Engineer: A phenylalanine near the N-terminus stands out at this site, on a strand of the target, an ASCH domain-containing protein.

The target sequence is: MKFTAMKILTLIIKQKWFDAILSGEKTVETREVRPTNTKYISYRDNNTGKVYKKDSDVPESAWDSEKGVDTVINHYDAIQFWVGYEKNRPGALVEVKGVELVDVCDEETKEPIVYEHNGNEYTMTEIDYHLGKVIEKMNC

The starting design, a 68-residue minibinder, is: MRFWVRVDNRLAQIEADDEDDAEAQMEARAERYARERGRPVRAQLWDEDDPDGPGEELYVYNDDDPPR

How do they meet?

Analyst: All structures here are predicted, and every verdict on binding is computed from them, not measured. That residue is target Phe3, and the binder's first helix rests against it. The binder's fourth strand and the following loop run alongside the target, making backbone hydrogen bonds to its Lys2, Thr4, Met6 and Ile8. Each candidate edits the parent, meaning the best binder so far.

Engineer: What does D63I do? In that loop, binder Asp63 pairs backbones with target Lys2, touches Phe3 and hydrogen-bonds to Thr4.

Analyst: The candidate is predicted to bind more weakly, so Asp63 stays. No reliable pose emerges. Isoleucine's side chain cannot form hydrogen bonds, which probably loosens this end of the pairing.

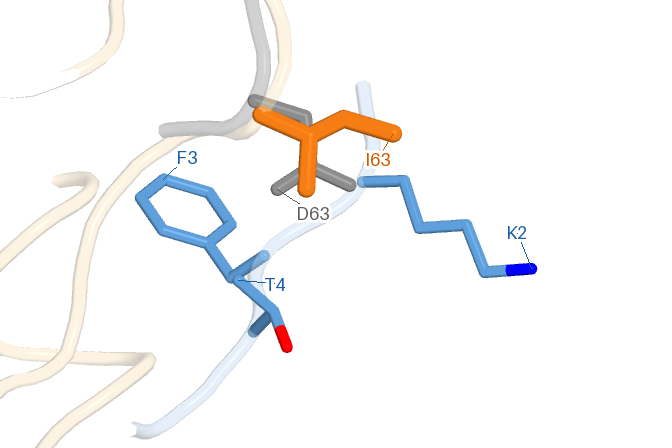
D63I, with the old side chain gray, the new one orange, and target Lys2, Phe3 and Thr4 blue. In every panel, a dashed line is a polar contact in that particular model; the text goes by what most predictions agree on, which may be fewer bonds.

Engineer: And Y59I? Binder Tyr59, on the fourth strand, pairs with target Met6, lies against Met6, Ile8 and Leu93, and hydrogen-bonds to Glu136.

Analyst: The predicted effect is negative, and the parent stands. The binder's placement becomes uncertain. Tyrosine may suit this patch because its ring covers hydrophobic side chains while its hydroxyl reaches an acid.

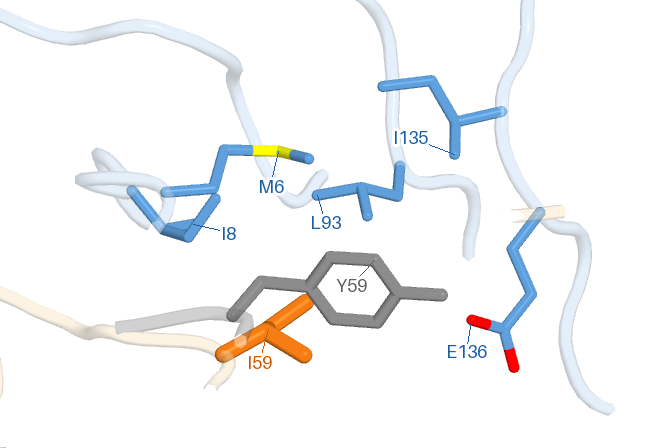
Y59I beside target Met6, Ile8, Leu93 and Glu136.

Engineer: Next door, binder Leu58 leans on target Lys7. What about L58Y?

Analyst: This candidate is predicted to bind more tightly and becomes the parent. Tyr58 still meets Lys7, while binder Glu57 loses a hydrogen bond to target Thr10. An aromatic face plausibly suits lysine's long, positively charged side chain better than leucine does.

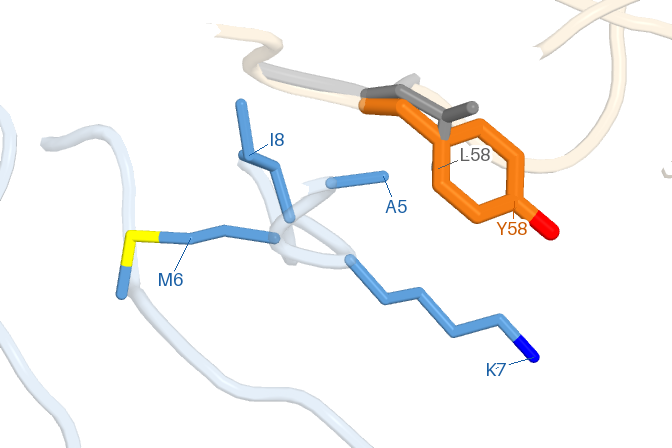
L58Y with target Ala5, Met6, Lys7 and Ile8.

Engineer: How does R35G/R42Q fare? The binder's helical Arg35 touches target Phe3. Arg42, on the binder's third strand, touches target Ile8, hydrogen-bonds to Gln80 and forms a salt bridge with Glu136.

Analyst: It is predicted to bind more weakly, and both arginines remain. There is no dependable pose to inspect. Glycine could weaken the helix and uncover Phe3, and glutamine removes a charge, but this pair cannot separate those effects.

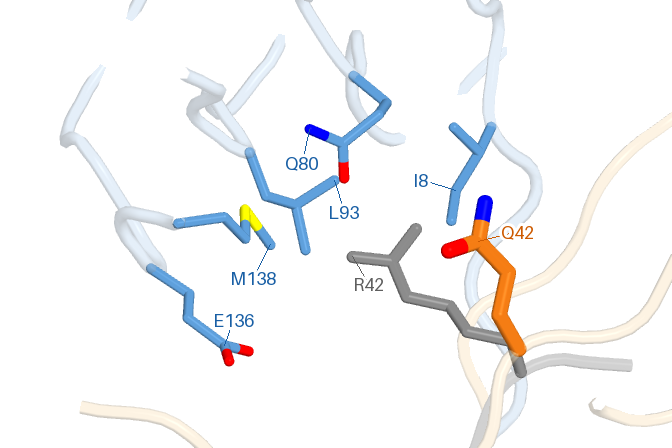
R42Q near target Ile8, Gln80 and Glu136.

Engineer: Take A34Y/Y58M. Binder Ala34 sits against target Phe3, and binder Tyr58 against target Lys7.

Analyst: The predicted effect is strongly negative, so neither edit is kept. The complex cannot be modelled with confidence. A bulky tyrosine might crowd Phe3, methionine might poorly replace the ring beside Lys7, or both.

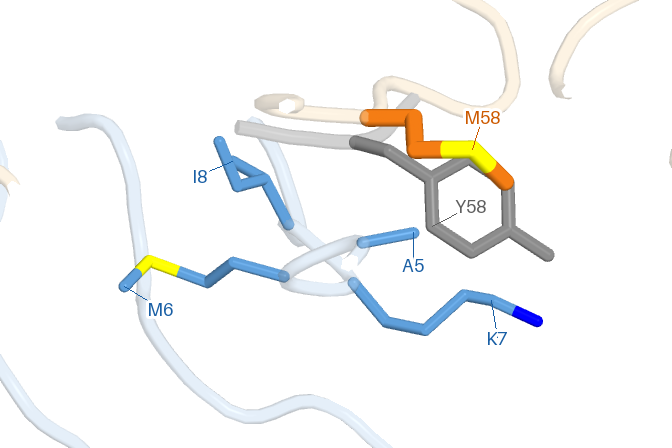
Y58M alongside target Ala5 through Ile8.

Engineer: What of E27I/P54E? Glu27 in the binder's helix contacts target Ala5, while Pro54, in a binder loop, has no lasting partner.

Analyst: The candidate is predicted to bind far more tightly, and both edits carry forward. Ile27 only grazes Ala5, and Glu54 reaches target Lys39. Binder Tyr58 spreads onto target Ala5 and Met6, and binder Arg35 meets target Met1, though some contacts fade, including binder Ala34 on target Phe3. Removing a charge beside nonpolar Ala5 could help, as could a freer loop with an acid near a lysine. Neither edit can take sole credit.

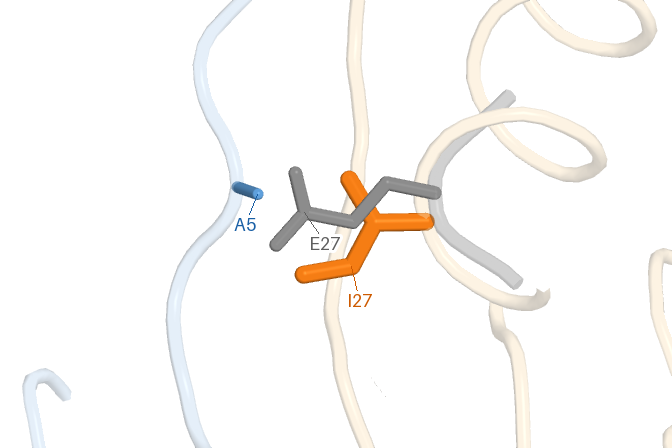
E27I next to target Ala5.

Engineer: Then Y58V/N62T? Binder Tyr58 now covers target Ala5, Met6 and Lys7, and binder Asn62 touches target Met1 and Phe3.

Analyst: Binding is predicted to be much weaker, and the pair is dropped. No trustworthy arrangement appears. Valine is probably too short to cover the same stretch, although the threonine may contribute too.

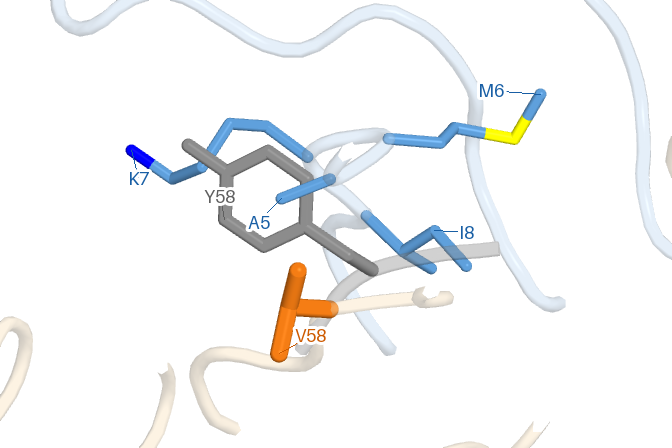
Y58V with target Ala5, Met6, Lys7 and Ile8.

Engineer: Binder Glu57 pairs with the backbone of target Ile8 and also rests on that residue. What happens with E57L?

Analyst: The predicted effect is negative, so Glu57 stays. Leucine keeps both interactions, and binder Ile27 settles onto target Ala5. However, binder Tyr58 slips off target Ala5 and Met6, and binder Arg42 leaves Ile8. The cost may lie in those disturbed neighbours.

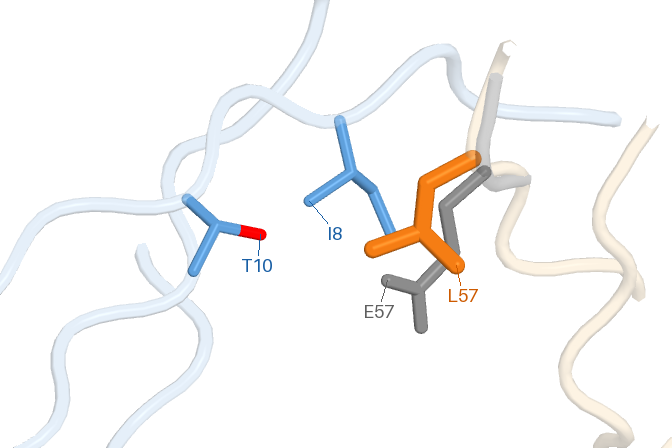
E57L beside target Ile8 and Thr10.

Engineer: And G55P? Gly55 lies in a binder loop, with no regular target contact.

Analyst: Predicted binding is essentially unchanged, and the parent is retained. Proline finds no partner either. The loop apparently tolerates a stiffer residue.

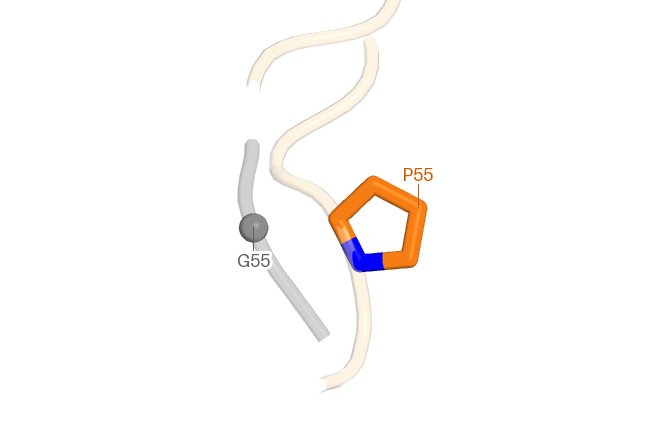
G55P, with no target residue near enough to draw.

Engineer: Suppose it comes as G55P/E56V. Binder Glu56, on the fourth strand, forms salt bridges with target Lys7 and Lys53.

Analyst: That combination is predicted to bind more tightly and is the new parent. Pro55 still has no steady partner, and Val56 merely brushes Lys7, so the contacts do not explain the gain. Since G55P alone is neutral, E56V seems responsible, at least beside proline. Valine favors strands and may steady the pairing edge.

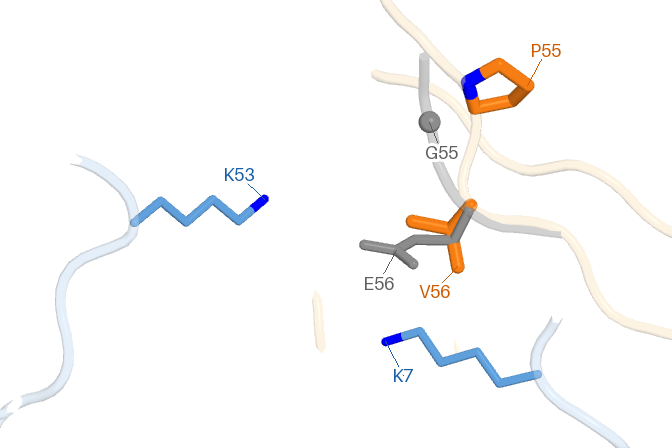
G55P/E56V with target Lys7 and Lys53.

Engineer: What about Y58L, restoring the binder's original leucine where tyrosine spans target Ala5, Met6 and Lys7?

Analyst: The predicted effect is large and negative, so Tyr58 stays. Leucine reaches only Lys7. Contacts shift elsewhere, with binder Ala34 regaining target Phe3 and binder Tyr59 losing target Ile135. This single edit supports the idea that the ring's broad coverage matters.

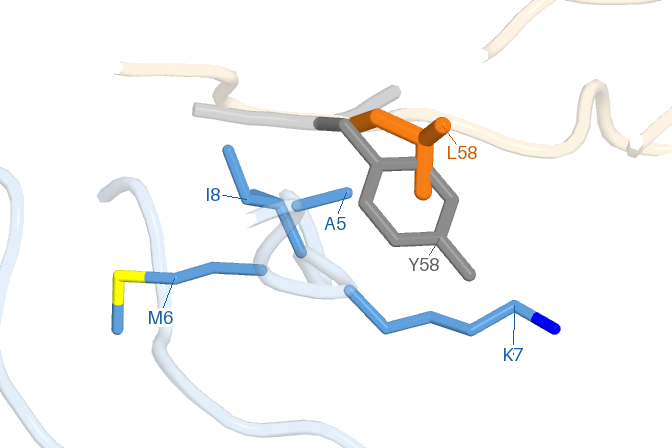
Y58L facing target Ala5 through Ile8.

Engineer: How about E57V/Y59H? Binder Glu57 pairs with target Ile8. Binder Tyr59 pairs with target Met6 and also touches Ile8, Leu93, Ile135 and Glu136.

Analyst: This candidate is predicted to bind far more weakly and is set aside. Val57 preserves the Ile8 contacts. His59 keeps Met6, Ile8 and Leu93 but misses Ile135 and Glu136. The smaller ring's shorter reach is a plausible cause, though valine's share is unknown.

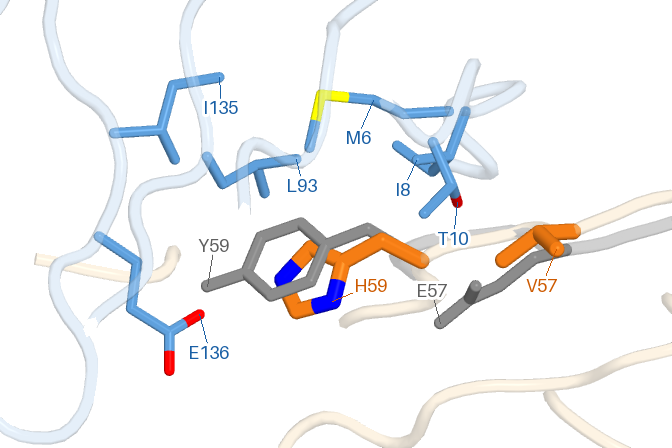
E57V/Y59H among target Met6, Ile8, Leu93, Ile135 and Glu136.

Engineer: Consider E31Q/R42N. The binder's helical Glu31 lies on target Phe3, and binder Arg42 engages target Ile8, Gln80 and Glu136.

Analyst: A strongly negative effect is predicted, leaving the parent in place. The pose is too uncertain to read. Both edits remove a charge, and asparagine tends to suit strands poorly, but the loss cannot be assigned to either.

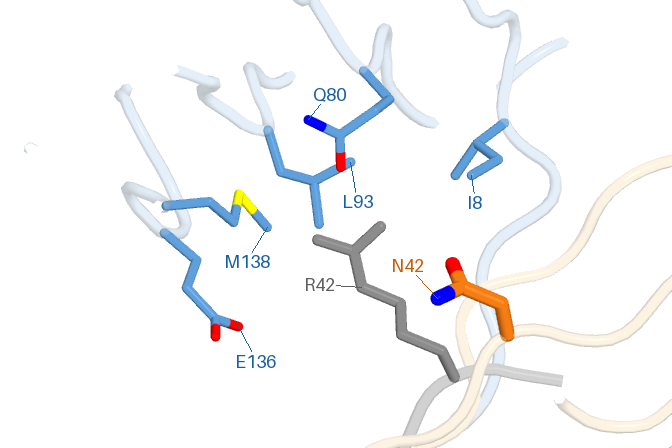
R42N near target Ile8, Gln80 and Glu136.

Engineer: Glu19, in the binder's helix, makes a salt bridge with target Lys53. What does E19D do?

Analyst: It makes no appreciable difference to predicted binding, and Glu19 is kept. The shorter aspartate loses steady contact with the target, suggesting that this bridge contributes little.

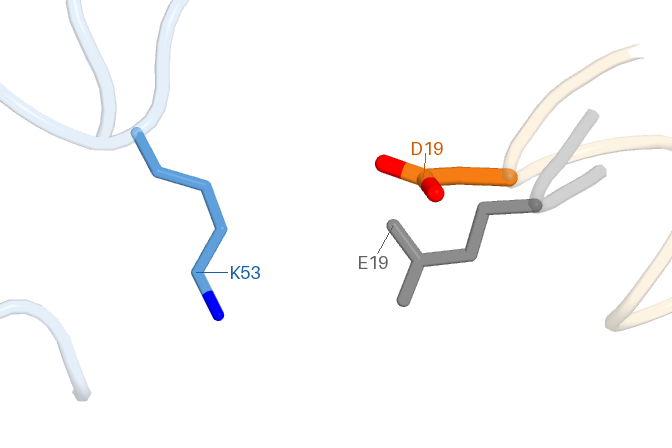
E19D and target Lys53.

Engineer: And E57Q, where binder Glu57 pairs with and leans on target Ile8?

Analyst: The predicted effect is neutral, so the parent stands. Gln57 keeps the backbone bond and trades packing against Ile8 for a hydrogen bond to target Thr10. Binder Arg42 also leaves Ile8. These changes may roughly cancel.

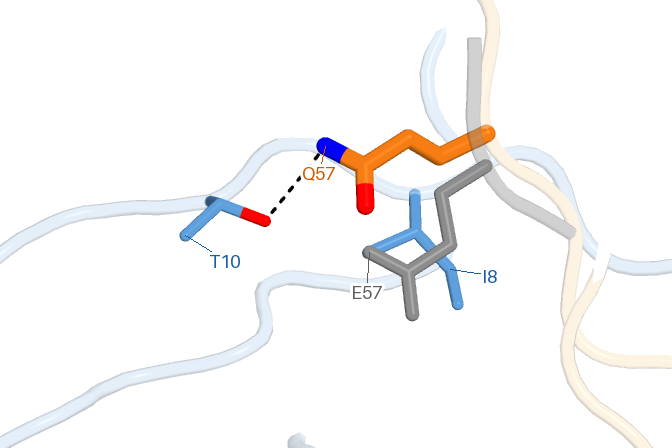
E57Q beside target Ile8 and Thr10.

Engineer: What about R29L? Arg29 is in the binder's first helix and has no consistent contact with the target.

Analyst: The candidate is predicted to bind more tightly, and Leu29 joins the parent. It has no steady target contact either, so the interface offers no explanation. Leucine might stabilize the binder's own fold, but that is conjecture.

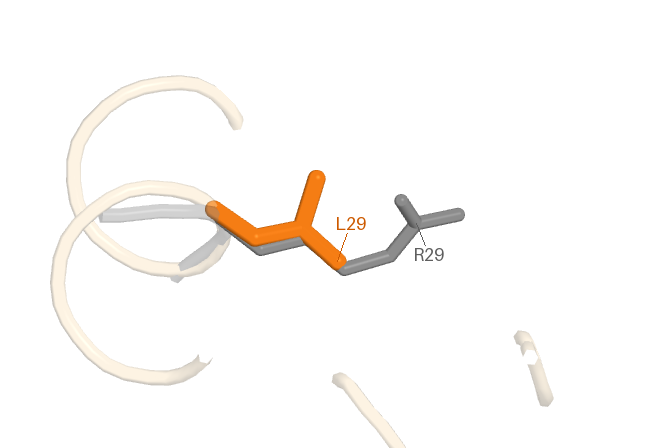
R29L, with no target residue within drawing range.

Engineer: Now R42V on its own. Binder Arg42 still touches target Ile8, hydrogen-bonds to Gln80 and bridges to Glu136.

Analyst: Predicted binding stays about level, and the edit is not adopted. Valine just skims Ile8 and makes neither polar link. Binder Tyr59 loses packing against target Ile135 and Glu136, while binder Glu57 gains a bond to target Thr10. Arginine's links thus look dispensable, at least with a strand-favoring replacement. The earlier losses involving this position may reflect the particular replacements or their companion edits.

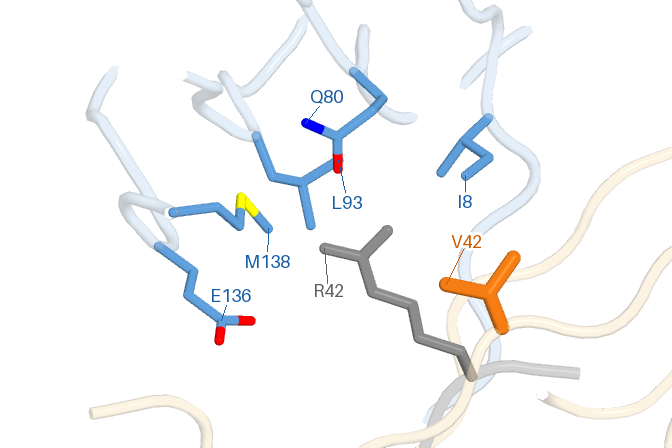
R42V near target Ile8, Gln80 and Glu136.

Engineer: How does E54A/E57I compare? Binder Glu54 has a salt bridge to target Lys39, and binder Glu57 its contacts with target Ile8.

Analyst: It is predicted to bind about as tightly as the parent, which is retained. Ala54 lets go of Lys39, and Ile57 keeps both Ile8 interactions, although binder Arg42 loses its own. Unless the edits offset each other, that bridge is probably not what sustains the gain from E27I/P54E.

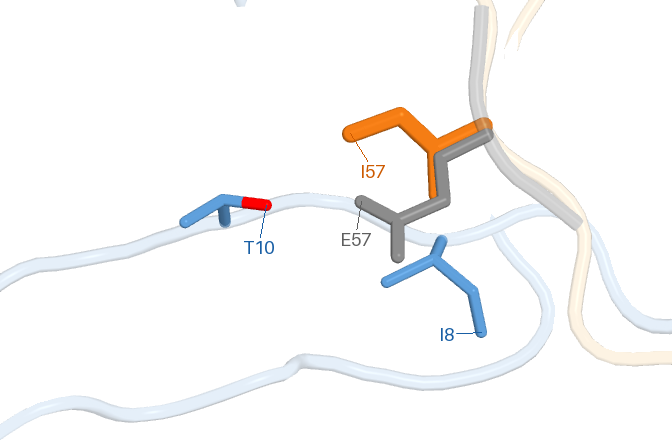
E57I with target Ile8 and Thr10.

Engineer: And Y59H alone? Binder Tyr59 pairs with target Met6, covers Met6, Ile8, Leu93, Ile135 and Glu136, and hydrogen-bonds to that glutamate.

Analyst: The predicted effect is negative, so Tyr59 remains. Histidine holds the backbone bond but rests only on Ile8 and Leu93, with no bond to Glu136. Binder Ala34 and Tyr61 pick up target Phe3 and Met6 respectively, apparently without compensating. As with isoleucine, the likely shortfall is tyrosine's combination of reach, surface and hydroxyl.

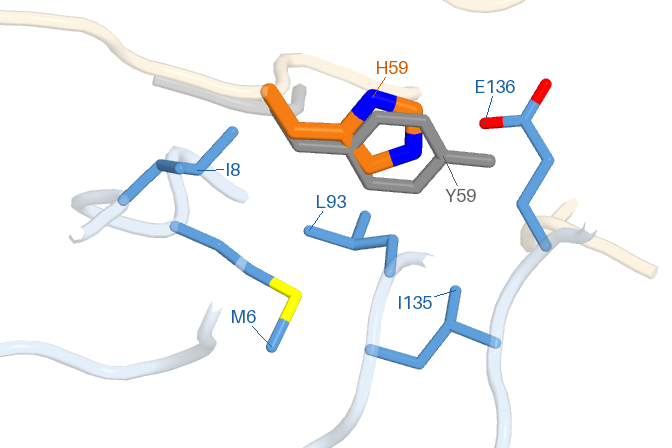
Y59H among target Met6, Ile8, Leu93, Ile135 and Glu136.

Engineer: Which design comes out best overall?

Analyst: The one carrying E27I/R29L/P54E/G55P/E56V/L58Y. It is predicted to bind far more tightly than the start, with a confidently modelled interface.

Its sequence is: MRFWVRVDNRLAQIEADDEDDAEAQMIALAERYARERGRPVRAQLWDEDDPDGEPVEYYVYNDDDPPR

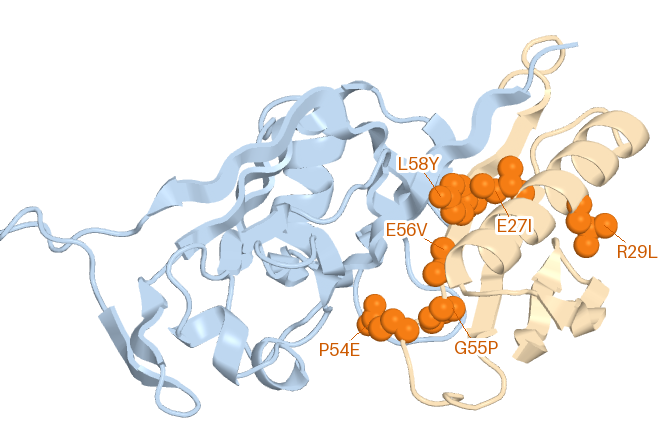
The whole final complex, with the target pale blue, the binder pale orange and side chains that differ from the start as orange spheres.

Engineer: So what does this target want from a binder?

Analyst: The predictions favor a strand laid against the target's own, with binder positions 57, 59, 61 and 63 bonding to the backbones of target Ile8, Met6, Thr4 and Lys2. Among the side chains tried, they prefer binder Tyr58 across target Ala5 to Lys7, binder Tyr59 over the target's hydrophobic patch and out to Glu136, and binder Asp63 bonding to target Thr4. Binder Glu31, Arg35 and Asn62 surround target Phe3. Candidates altering them fare worse, though each includes a second edit.

The predictions also favor hydrophobic residues with little or no target contact at binder positions 29 and 56, and perhaps 27. Salt bridges from binder positions 19, 42, 54 and 56 appear replaceable, and position 57 accepts glutamine and apparently isoleucine. The clearest things to avoid are leucine at 57, smaller substitutes for either tyrosine at 58 and 59, and a hydrophobic residue such as isoleucine at 63.